Interviewer: The target is YhbY, a ribosome assembly RNA-binding protein from Desulfobacterales: MEKLKGFEKKYLRGLAHGRKPLVLIGQKGVTPALFKAIDAALDTHELIKIKFNDFKEKDQKAAACDDIETQTGAVLVGTIGHMAIFYRPQADPDRRKIIIPGRPAKKNLSNI

The starting binder is a nanobody: EVQLVESGGGLVQAGGSLRLSCVASGITGGLNRMAWYRQPPGNERDWVATIGLFKTKYADSVKGRFTVSRDNAKNTLYLQMNSLEPEDTATYYCWDQYRRIWGQGTLVTVSS

Predicted structure:
Amino acid sequence: MEKLKGFEKKYLRGLAHGRKPLVLIGQKGVTPALFKAIDAALDTHELIKIKFNDFKEKDQKAAACDDIETQTGAVLVGTIGHMAIFYRPQADPDRRKIIIPGRPAKKNLSNI
Amino acid sequence: EVQLVESGGGLVQAGGSLRLSCVASGITGGLNRMAWYRQPPGNERDWVATIGLFKTKYADSVKGRFTVSRDNAKNTLYLQMNSLEPEDTATYYCWDQYRRIWGQGTLVTVSS
């Protein structure tokens, strides 16, 4: 997947606006069980919201988001309050659910 | 700087086997979500397999014949290809999902 441009992240944030958070992250942070849930949610939805409960510091949320990107390969496309929005398209272009305007819908993404 | 270098391609008869390697240099912390793609002559690059933190997925055309694995001590991704068919002829590329980098490719030719 080619690196997302700013307007593409804005588009994805807009798509995520009405979605419910699918994963809740509490005081224990991102545990192995939560990484598994995040990975499964990304496989199903490609674009998900994650809610941070009881995180007191900005740095803790940023570190958790970095961990999620590293471990799952998802891209953080933005934060809204206690929500973080992550995007990971299907590896198979033929199975992708979300189409970013201006990008090829199918096989041309695999050539980038 | 991180680089991916594929090797192990070559000429093989139909029904034969081949193991490809993808060595990552400049990485600290090991490999995470990785994939294999292939580009048949005169065609677009197609997805072959993905190995993530918890599971491995395969394109329908290679299921049961190909196996992806990794050795994080060696920063190496592998593709074991069995029961090769002429349709498997392609340049094979490894892909690092998080870092969004491609290898240079290794050519596999399957003769009938």
């Amino acid at each position: 997947m080619e690196k997302l441009k700013g307007f593409e992240k804005k588009y994805l944030r807009g798509l995520a606006h009405g979605r419910k958070p699918l994963v809740l992250i509490g005081q224990k942070g991102v545990t192995p069980a939560l990484f598994k849930a995040i990975d499964a949610a990304l496989d199903t939805h490609e674009l998900i919201k994650i809610k941070f409960n009881d995180f007191k510091e900005k740095d803790q949320k940023a570190a958790a988001c970095d961990d999620i990107e590293t471990q799952t390969g998802a891209v953080l496309v933005g934060t809204i309050g206690h929500m973080a929005i992550f995007y990971r398209p299907q590896a198979d272009p033929d199975r992708r659910k979300i189409i970013i305007p201006g990008r090829p819908a199918k096989k041309n993404l695999s050539n980038i | 700087e991180v680089q991916l270098v594929e090797s192990g391609g070559g000429l093989v008869q139909a029904g034969g086997s081949l193991r490809l390697s993808c060595v990552a240099s400049g990485i600290t912390g090991g490999l995470n979500r990785m994939a294999w793609y292939r580009q048949p002559p005169g065609n677009e690059r197609d997805w072959v397999a993905t190995i993530g933190l918890f599971k491995t997925k395969y394109a329908d055309s290679v299921k049961g014949r190909f196996t992806v694995s990794r050795d994080n001590a060696k920063n190496t991704l592998y593709l074991q290809m069995n029961s090769l068919e002429p349709e498997d002829t392609a340049t094979y590329y490894c892909w690092d999902q998080y870092r969004r980098i491609w290898g240079q490719g290794t050519l596999v030719t399957v003769s009938s």

Where do they meet?

Designer: On a largely helical surface of the target, including Phe35, Lys36, Asp39 and Asp43, the stretch from Glu69 to Gly73, Arg88 on a strand and Ala91 in a loop. All structures and binding outcomes here come from a prediction model, not from measurement. Numbering is sequential along each chain and follows no antibody scheme.

Interviewer: With the starting design as the baseline, what does R33S do? The binder's Arg33, in CDR1, forms salt bridges with target Asp39 and Asp43 and lies against Arg88, despite their like charges.

Designer: Predicted binding is weaker, and the mutant has no reliable placement on the target. Serine is probably too short to reach the surface that arginine covers.

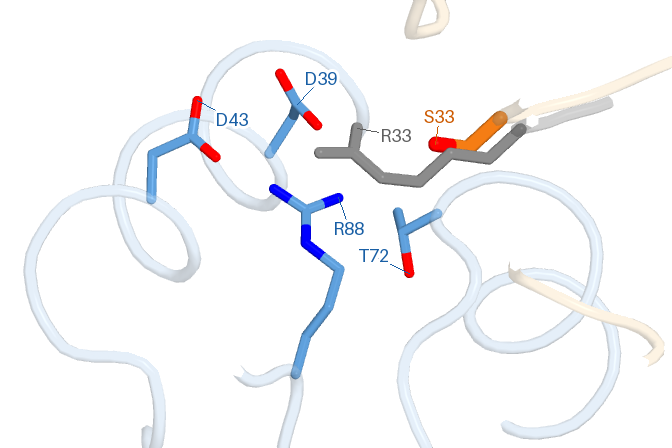
R33S, with the old side chain in gray, the new one in orange, and target Asp39, Asp43, Thr72 and Arg88 in blue. Each close-up shows one of several predicted models, with close polar atoms joined by dashes; the text goes by what most predictions agree on, which may be fewer bonds.

Interviewer: In CDR3, Tyr98 rests against target Glu69 and Thr70. What about Y98I?

Designer: That substitution is expected to reduce affinity. The docking becomes uncertain, so I can only infer that branched isoleucine is a poor replacement for a broad ring lying along the helix.

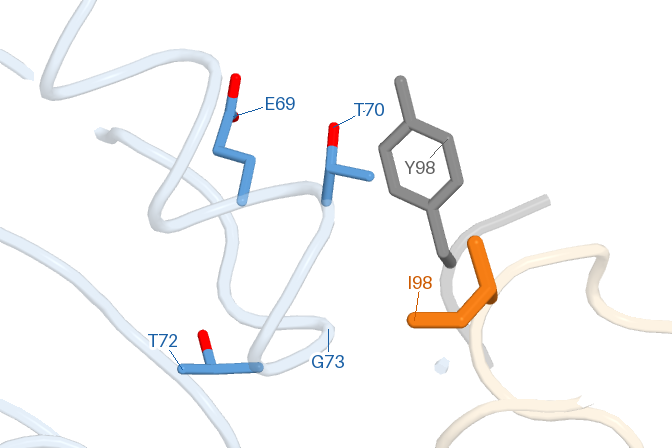
Y98I beside target Glu69, Thr70, Thr72 and Gly73.

Interviewer: Thr50 in CDR2 only grazes target Ala91. How does T50Y fare?

Designer: This mutant is far less likely to bind, by the model, and no convincing complex emerges. There may be too little room for an aromatic ring.

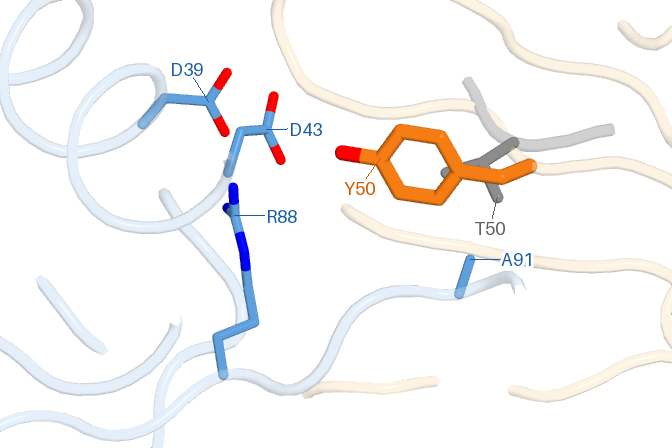
T50Y with target Asp39, Asp43, Arg88 and Ala91.

Interviewer: Phe54, also in CDR2, sits against target Phe35, Lys36 and Asp39. What happens with F54K?

Designer: Predicted binding is much weaker, with no dependable pose. Lysine could in principle pair with Asp39, but it likely sacrifices aromatic packing with Phe35 and brings a positive charge near Lys36.

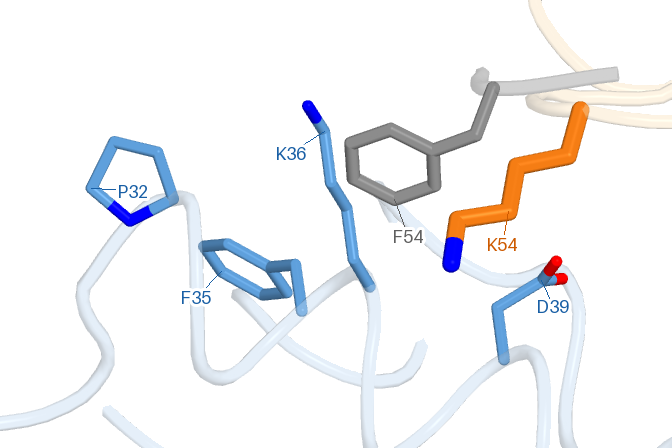
F54K near target Pro32, Phe35, Lys36 and Asp39.

Interviewer: And F54Q, replacing that same ring with a neutral amide?

Designer: Again, predicted binding is greatly reduced and the placement is unclear. Since glutamine is uncharged, losing the hydrophobic ring is a better common explanation than charge repulsion.

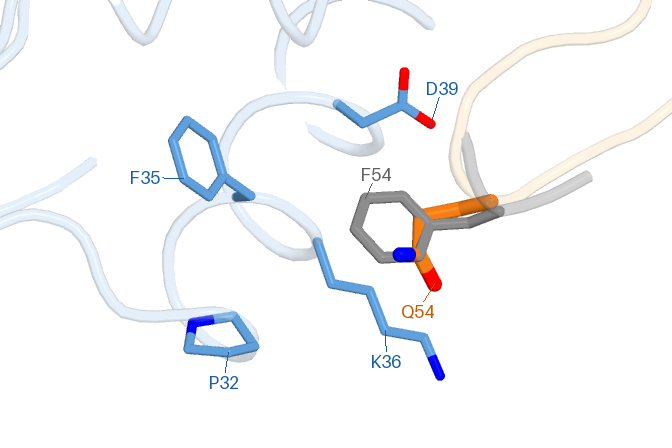
F54Q laid onto the earlier design's pose, with target Pro32, Phe35, Lys36 and Asp39.

Interviewer: Back at the binder's Thr50, with its faint contact to target Ala91, what does T50L do?

Designer: Predicted binding is much stronger, and this mutant becomes the baseline. Leucine itself still only brushes Ala91, but the nanobody shifts, and its Arg100 gains a hydrogen bond to the backbone of target Gly73. The local contact doesn't explain so large a gain. Perhaps a medium-sized hydrophobic side chain seats the binder better, where tyrosine is too bulky.

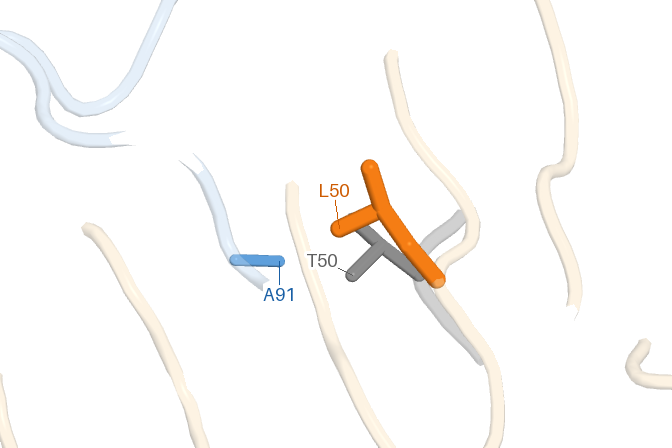
T50L next to target Ala91.

Interviewer: With Leu50 in place, the binder's Arg33 still pairs with target Asp39 and Asp43 and leans on Arg88. What about R33T?

Designer: It is expected to reduce affinity sharply, and the model cannot place the mutant with confidence. Like serine, threonine presumably gives up the salt bridges without the reach to make other contacts.

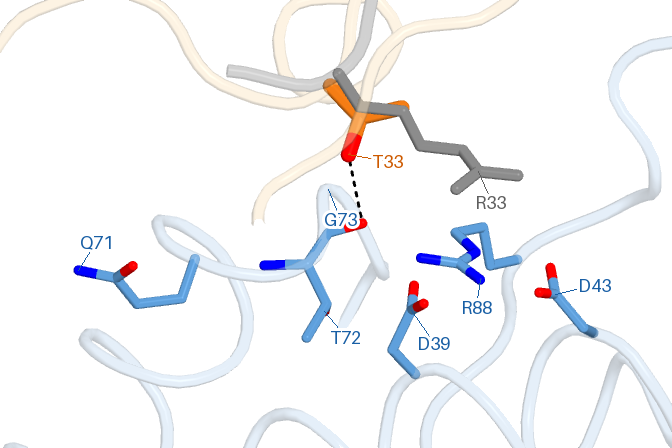
R33T among target residues including Asp39, Asp43 and Arg88.

Interviewer: How does F54K behave on this baseline, where Phe54 still meets target Phe35, Lys36 and Asp39?

Designer: The mutant is much less likely to bind, by the model, and its orientation is unresolved. The need for the ring appears to survive the shift in pose.

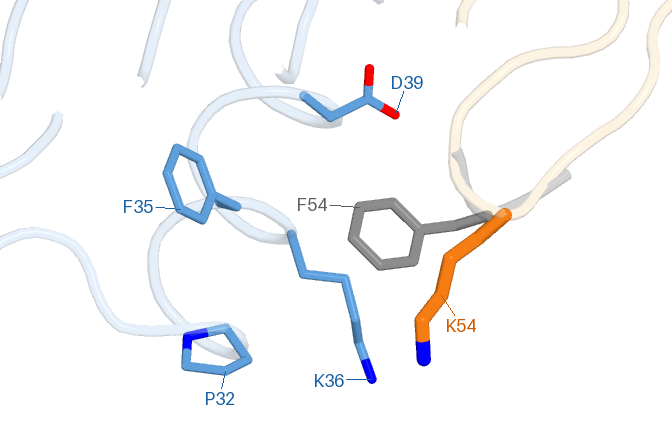
F54K with target Pro32, Phe35, Lys36 and Asp39.

Interviewer: What of Y98E, at the binder tyrosine that covers target Glu69 and Thr70?

Designer: Predicted binding is far weaker, without a trustworthy pose. Glutamate removes the ring, as isoleucine does, and may also be repelled by Glu69.

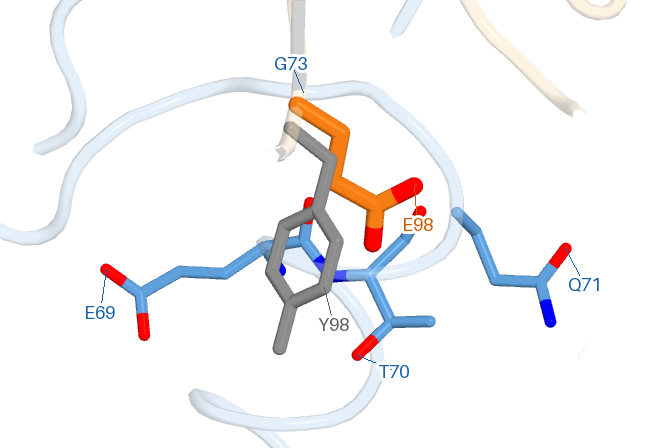
Y98E laid onto the earlier design's pose, with target Glu69, Thr70, Gln71 and Gly73.

Interviewer: Leu53 in CDR2 contacts target Gln71. What does L53W bring?

Designer: A large reduction in predicted binding. Tryptophan keeps the contact with Gln71 and even adds a hydrogen bond to its backbone, so the contacts don't account for the loss. Its bulk may be hard for the loop to accommodate.

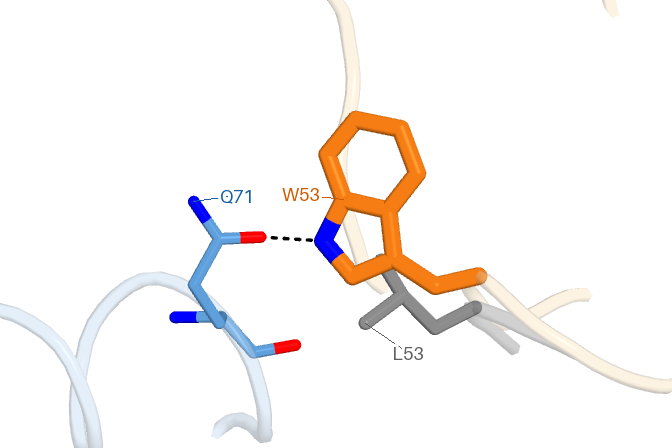
L53W beside target Gln71.

Interviewer: Lys57 in CDR2 makes a salt bridge with target Asp43. How does K57Y turn out?

Designer: It is expected to enhance affinity, and it joins T50L in the baseline. Tyr57 hydrogen-bonds to Asp43 and lies against both that residue and target Ala91, while the binder's framework Trp47 gains contact with target Pro93. There are costs: binder Arg33 loses its salt bridge to Asp43, binder Tyr37 its hydrogen bond to the Ala91 backbone, and binder Gln97 its packing against target Gly73. The broader packing plausibly outweighs them.

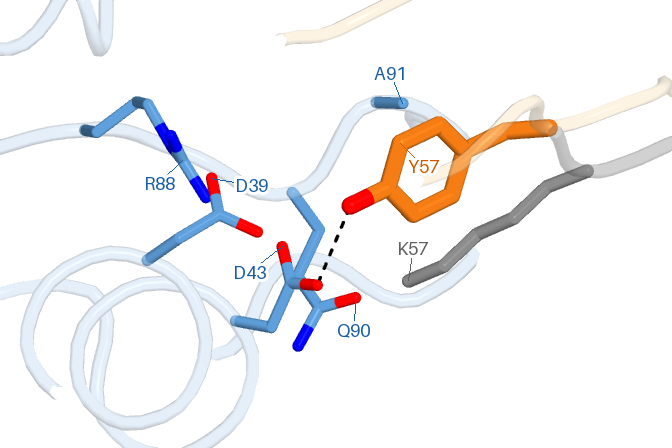
K57Y with target Asp39, Asp43, Arg88, Gln90 and Ala91.

Interviewer: Arg100 in CDR3 now lies alongside target Lys3. What about R100M?

Designer: Predicted binding is essentially unchanged, so the baseline keeps arginine. Methionine spreads over target Met1, Glu2 and Lys3, and the binder's Asp46 picks up a salt bridge with target Lys107. These contacts are near the target's chain ends, which may be too mobile to contribute much.

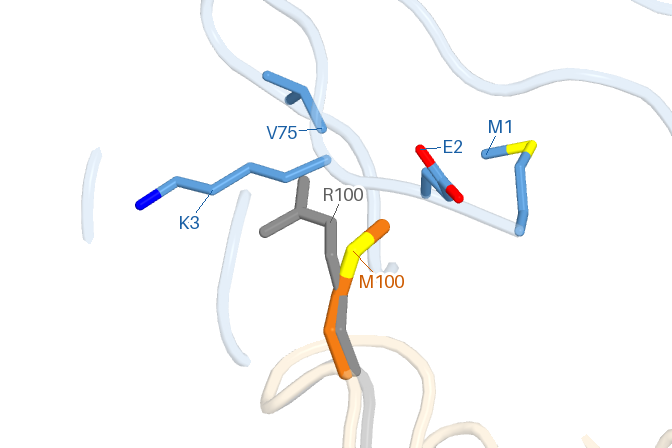
R100M near target Met1, Glu2, Lys3 and Val75.

Interviewer: In this baseline, the binder's Leu53 rests on target Phe35. What does L53T do?

Designer: It weakens predicted binding. Threonine hydrogen-bonds to the backbone of target Gln71 but leaves Phe35. Tryptophan also bonds to that backbone without benefit, which suggests that leucine's size and hydrophobic fit matter more.

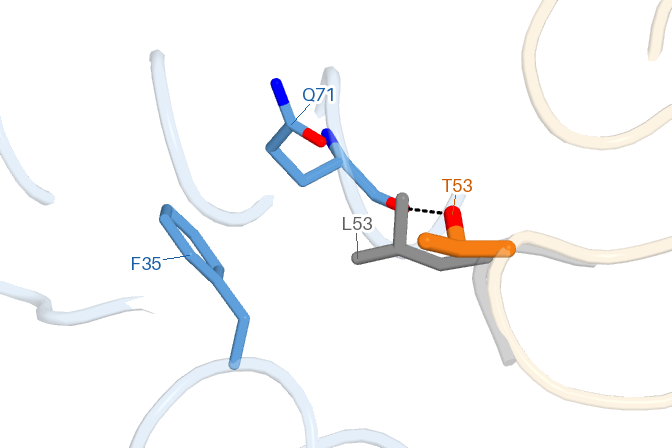
L53T with target Phe35 and Gln71.

Interviewer: The binder's Arg33 now pairs with target Asp39 and still adjoins Arg88. What happens with R33Y?

Designer: The mutant is about as likely to bind as the baseline, by the model, and is not carried forward. Tyrosine loses the salt bridge but packs against target Thr72, Gly73 and Arg88, and hydrogen-bonds to Arg88. Elsewhere, binder Leu53 meets target Gln71, binder Asp60 pairs with target Arg95, and binder Arg100 hydrogen-bonds to the backbone of target Met1. Positive charge at position 33 therefore seems dispensable if a large side chain supplies other contacts.

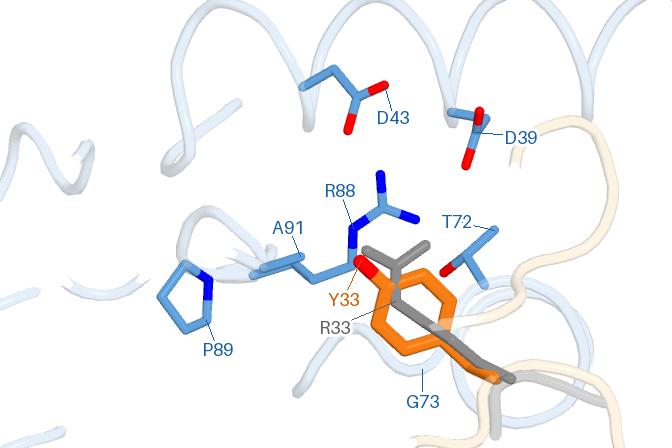
R33Y among target residues including Asp39, Thr72, Gly73 and Arg88.

Interviewer: And Y57R? That binder tyrosine hydrogen-bonds to target Asp43 and sits against Asp43 and Ala91.

Designer: Predicted binding stays about level, and Tyr57 remains in the baseline. Arginine finds no lasting target contact, and binder Trp47 loses target Pro93. However, the binder's Arg33 and Tyr37 regain their bonds to Asp43 and the Ala91 backbone, respectively, and its Lys55 pairs with target Asp39. Those gains may compensate, though the contacts don't clearly show why arginine matches tyrosine when lysine does not.

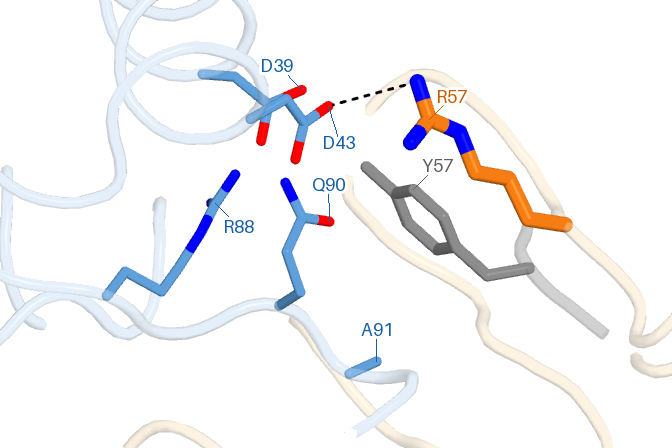
Y57R beside target Asp39, Asp43, Arg88, Gln90 and Ala91.

Interviewer: Lys55 in CDR2 makes only a glancing contact with target Asp43. What does K55A do?

Designer: Predicted binding is reduced, and alanine has no consistent contact with the target. So little direct contact is lost that the reason is uncertain. Lysine may offer longer-range attraction to the acidic patch at Asp39 and Asp43.

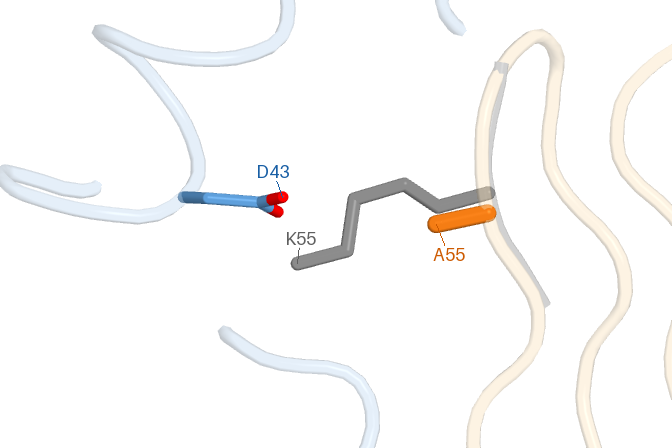
K55A near target Asp43.

Interviewer: What about R33E, reversing the charge of the binder arginine that pairs with target Asp39 and lies against Arg88?

Designer: That substitution is expected to reduce affinity greatly, and no credible arrangement is found. Glutamate might attract Arg88, but it probably suffers near Asp39 and Asp43, and it lacks tyrosine's broad packing surface.

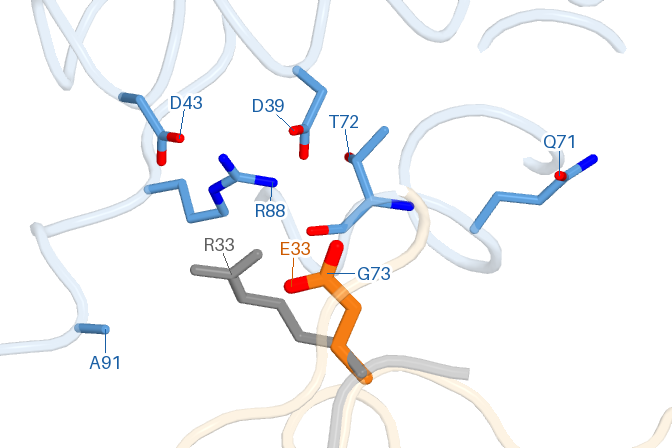
R33E laid onto the earlier design's pose, with target residues including Asp39, Asp43 and Arg88.

Interviewer: Which design is best overall?

Designer: The one carrying T50L and K57Y. Its predicted binding is much stronger than the starting design's, and its interface is modelled with confidence. Its sequence is: EVQLVESGGGLVQAGGSLRLSCVASGITGGLNRMAWYRQPPGNERDWVALIGLFKTYYADSVKGRFTVSRDNAKNTLYLQMNSLEPEDTATYYCWDQYRRIWGQGTLVTVSS

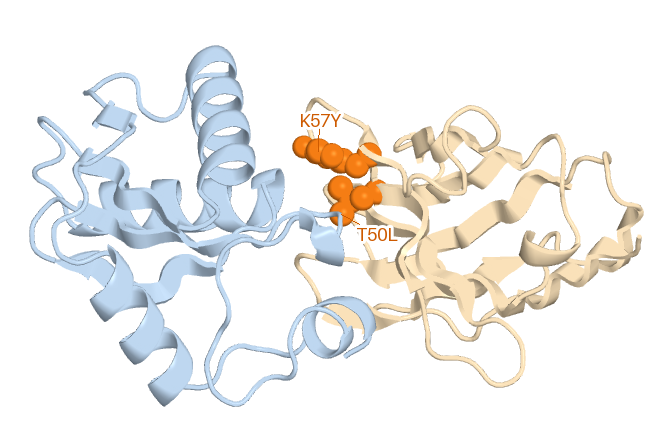
The whole final complex, with the target in pale blue, the binder in pale orange, and the T50L and K57Y side chains as orange spheres.

Interviewer: So what does this target want from a binder?

Designer: The predictions favor aromatic rings against its helices: binder Phe54 on target Phe35, Lys36 and Asp39, and binder Tyr98 on target Glu69 and Thr70. They also favor leucine at binder positions 50 and 53, which in the final complex meet target Ala91 and Phe35, respectively.

Around the target's Asp39, Asp43 and Arg88, they favor large side chains that can donate hydrogen bonds: arginine or tyrosine at binder positions 33 and 57, with Lys55 kept nearby. Position 100 accepts either arginine or methionine. The binder's Asn32, Trp47, Trp95 and Gln97 also make contacts, but no substitution tests them.

They disfavor short or acidic residues at 33, replacing the rings at 54 and 98 with nonaromatic side chains, tyrosine at 50, tryptophan or threonine at 53, and trimming Lys55 to alanine. On this surface, an added hydrogen bond or contact is not enough to improve predicted binding unless the side chain's size and chemistry also fit.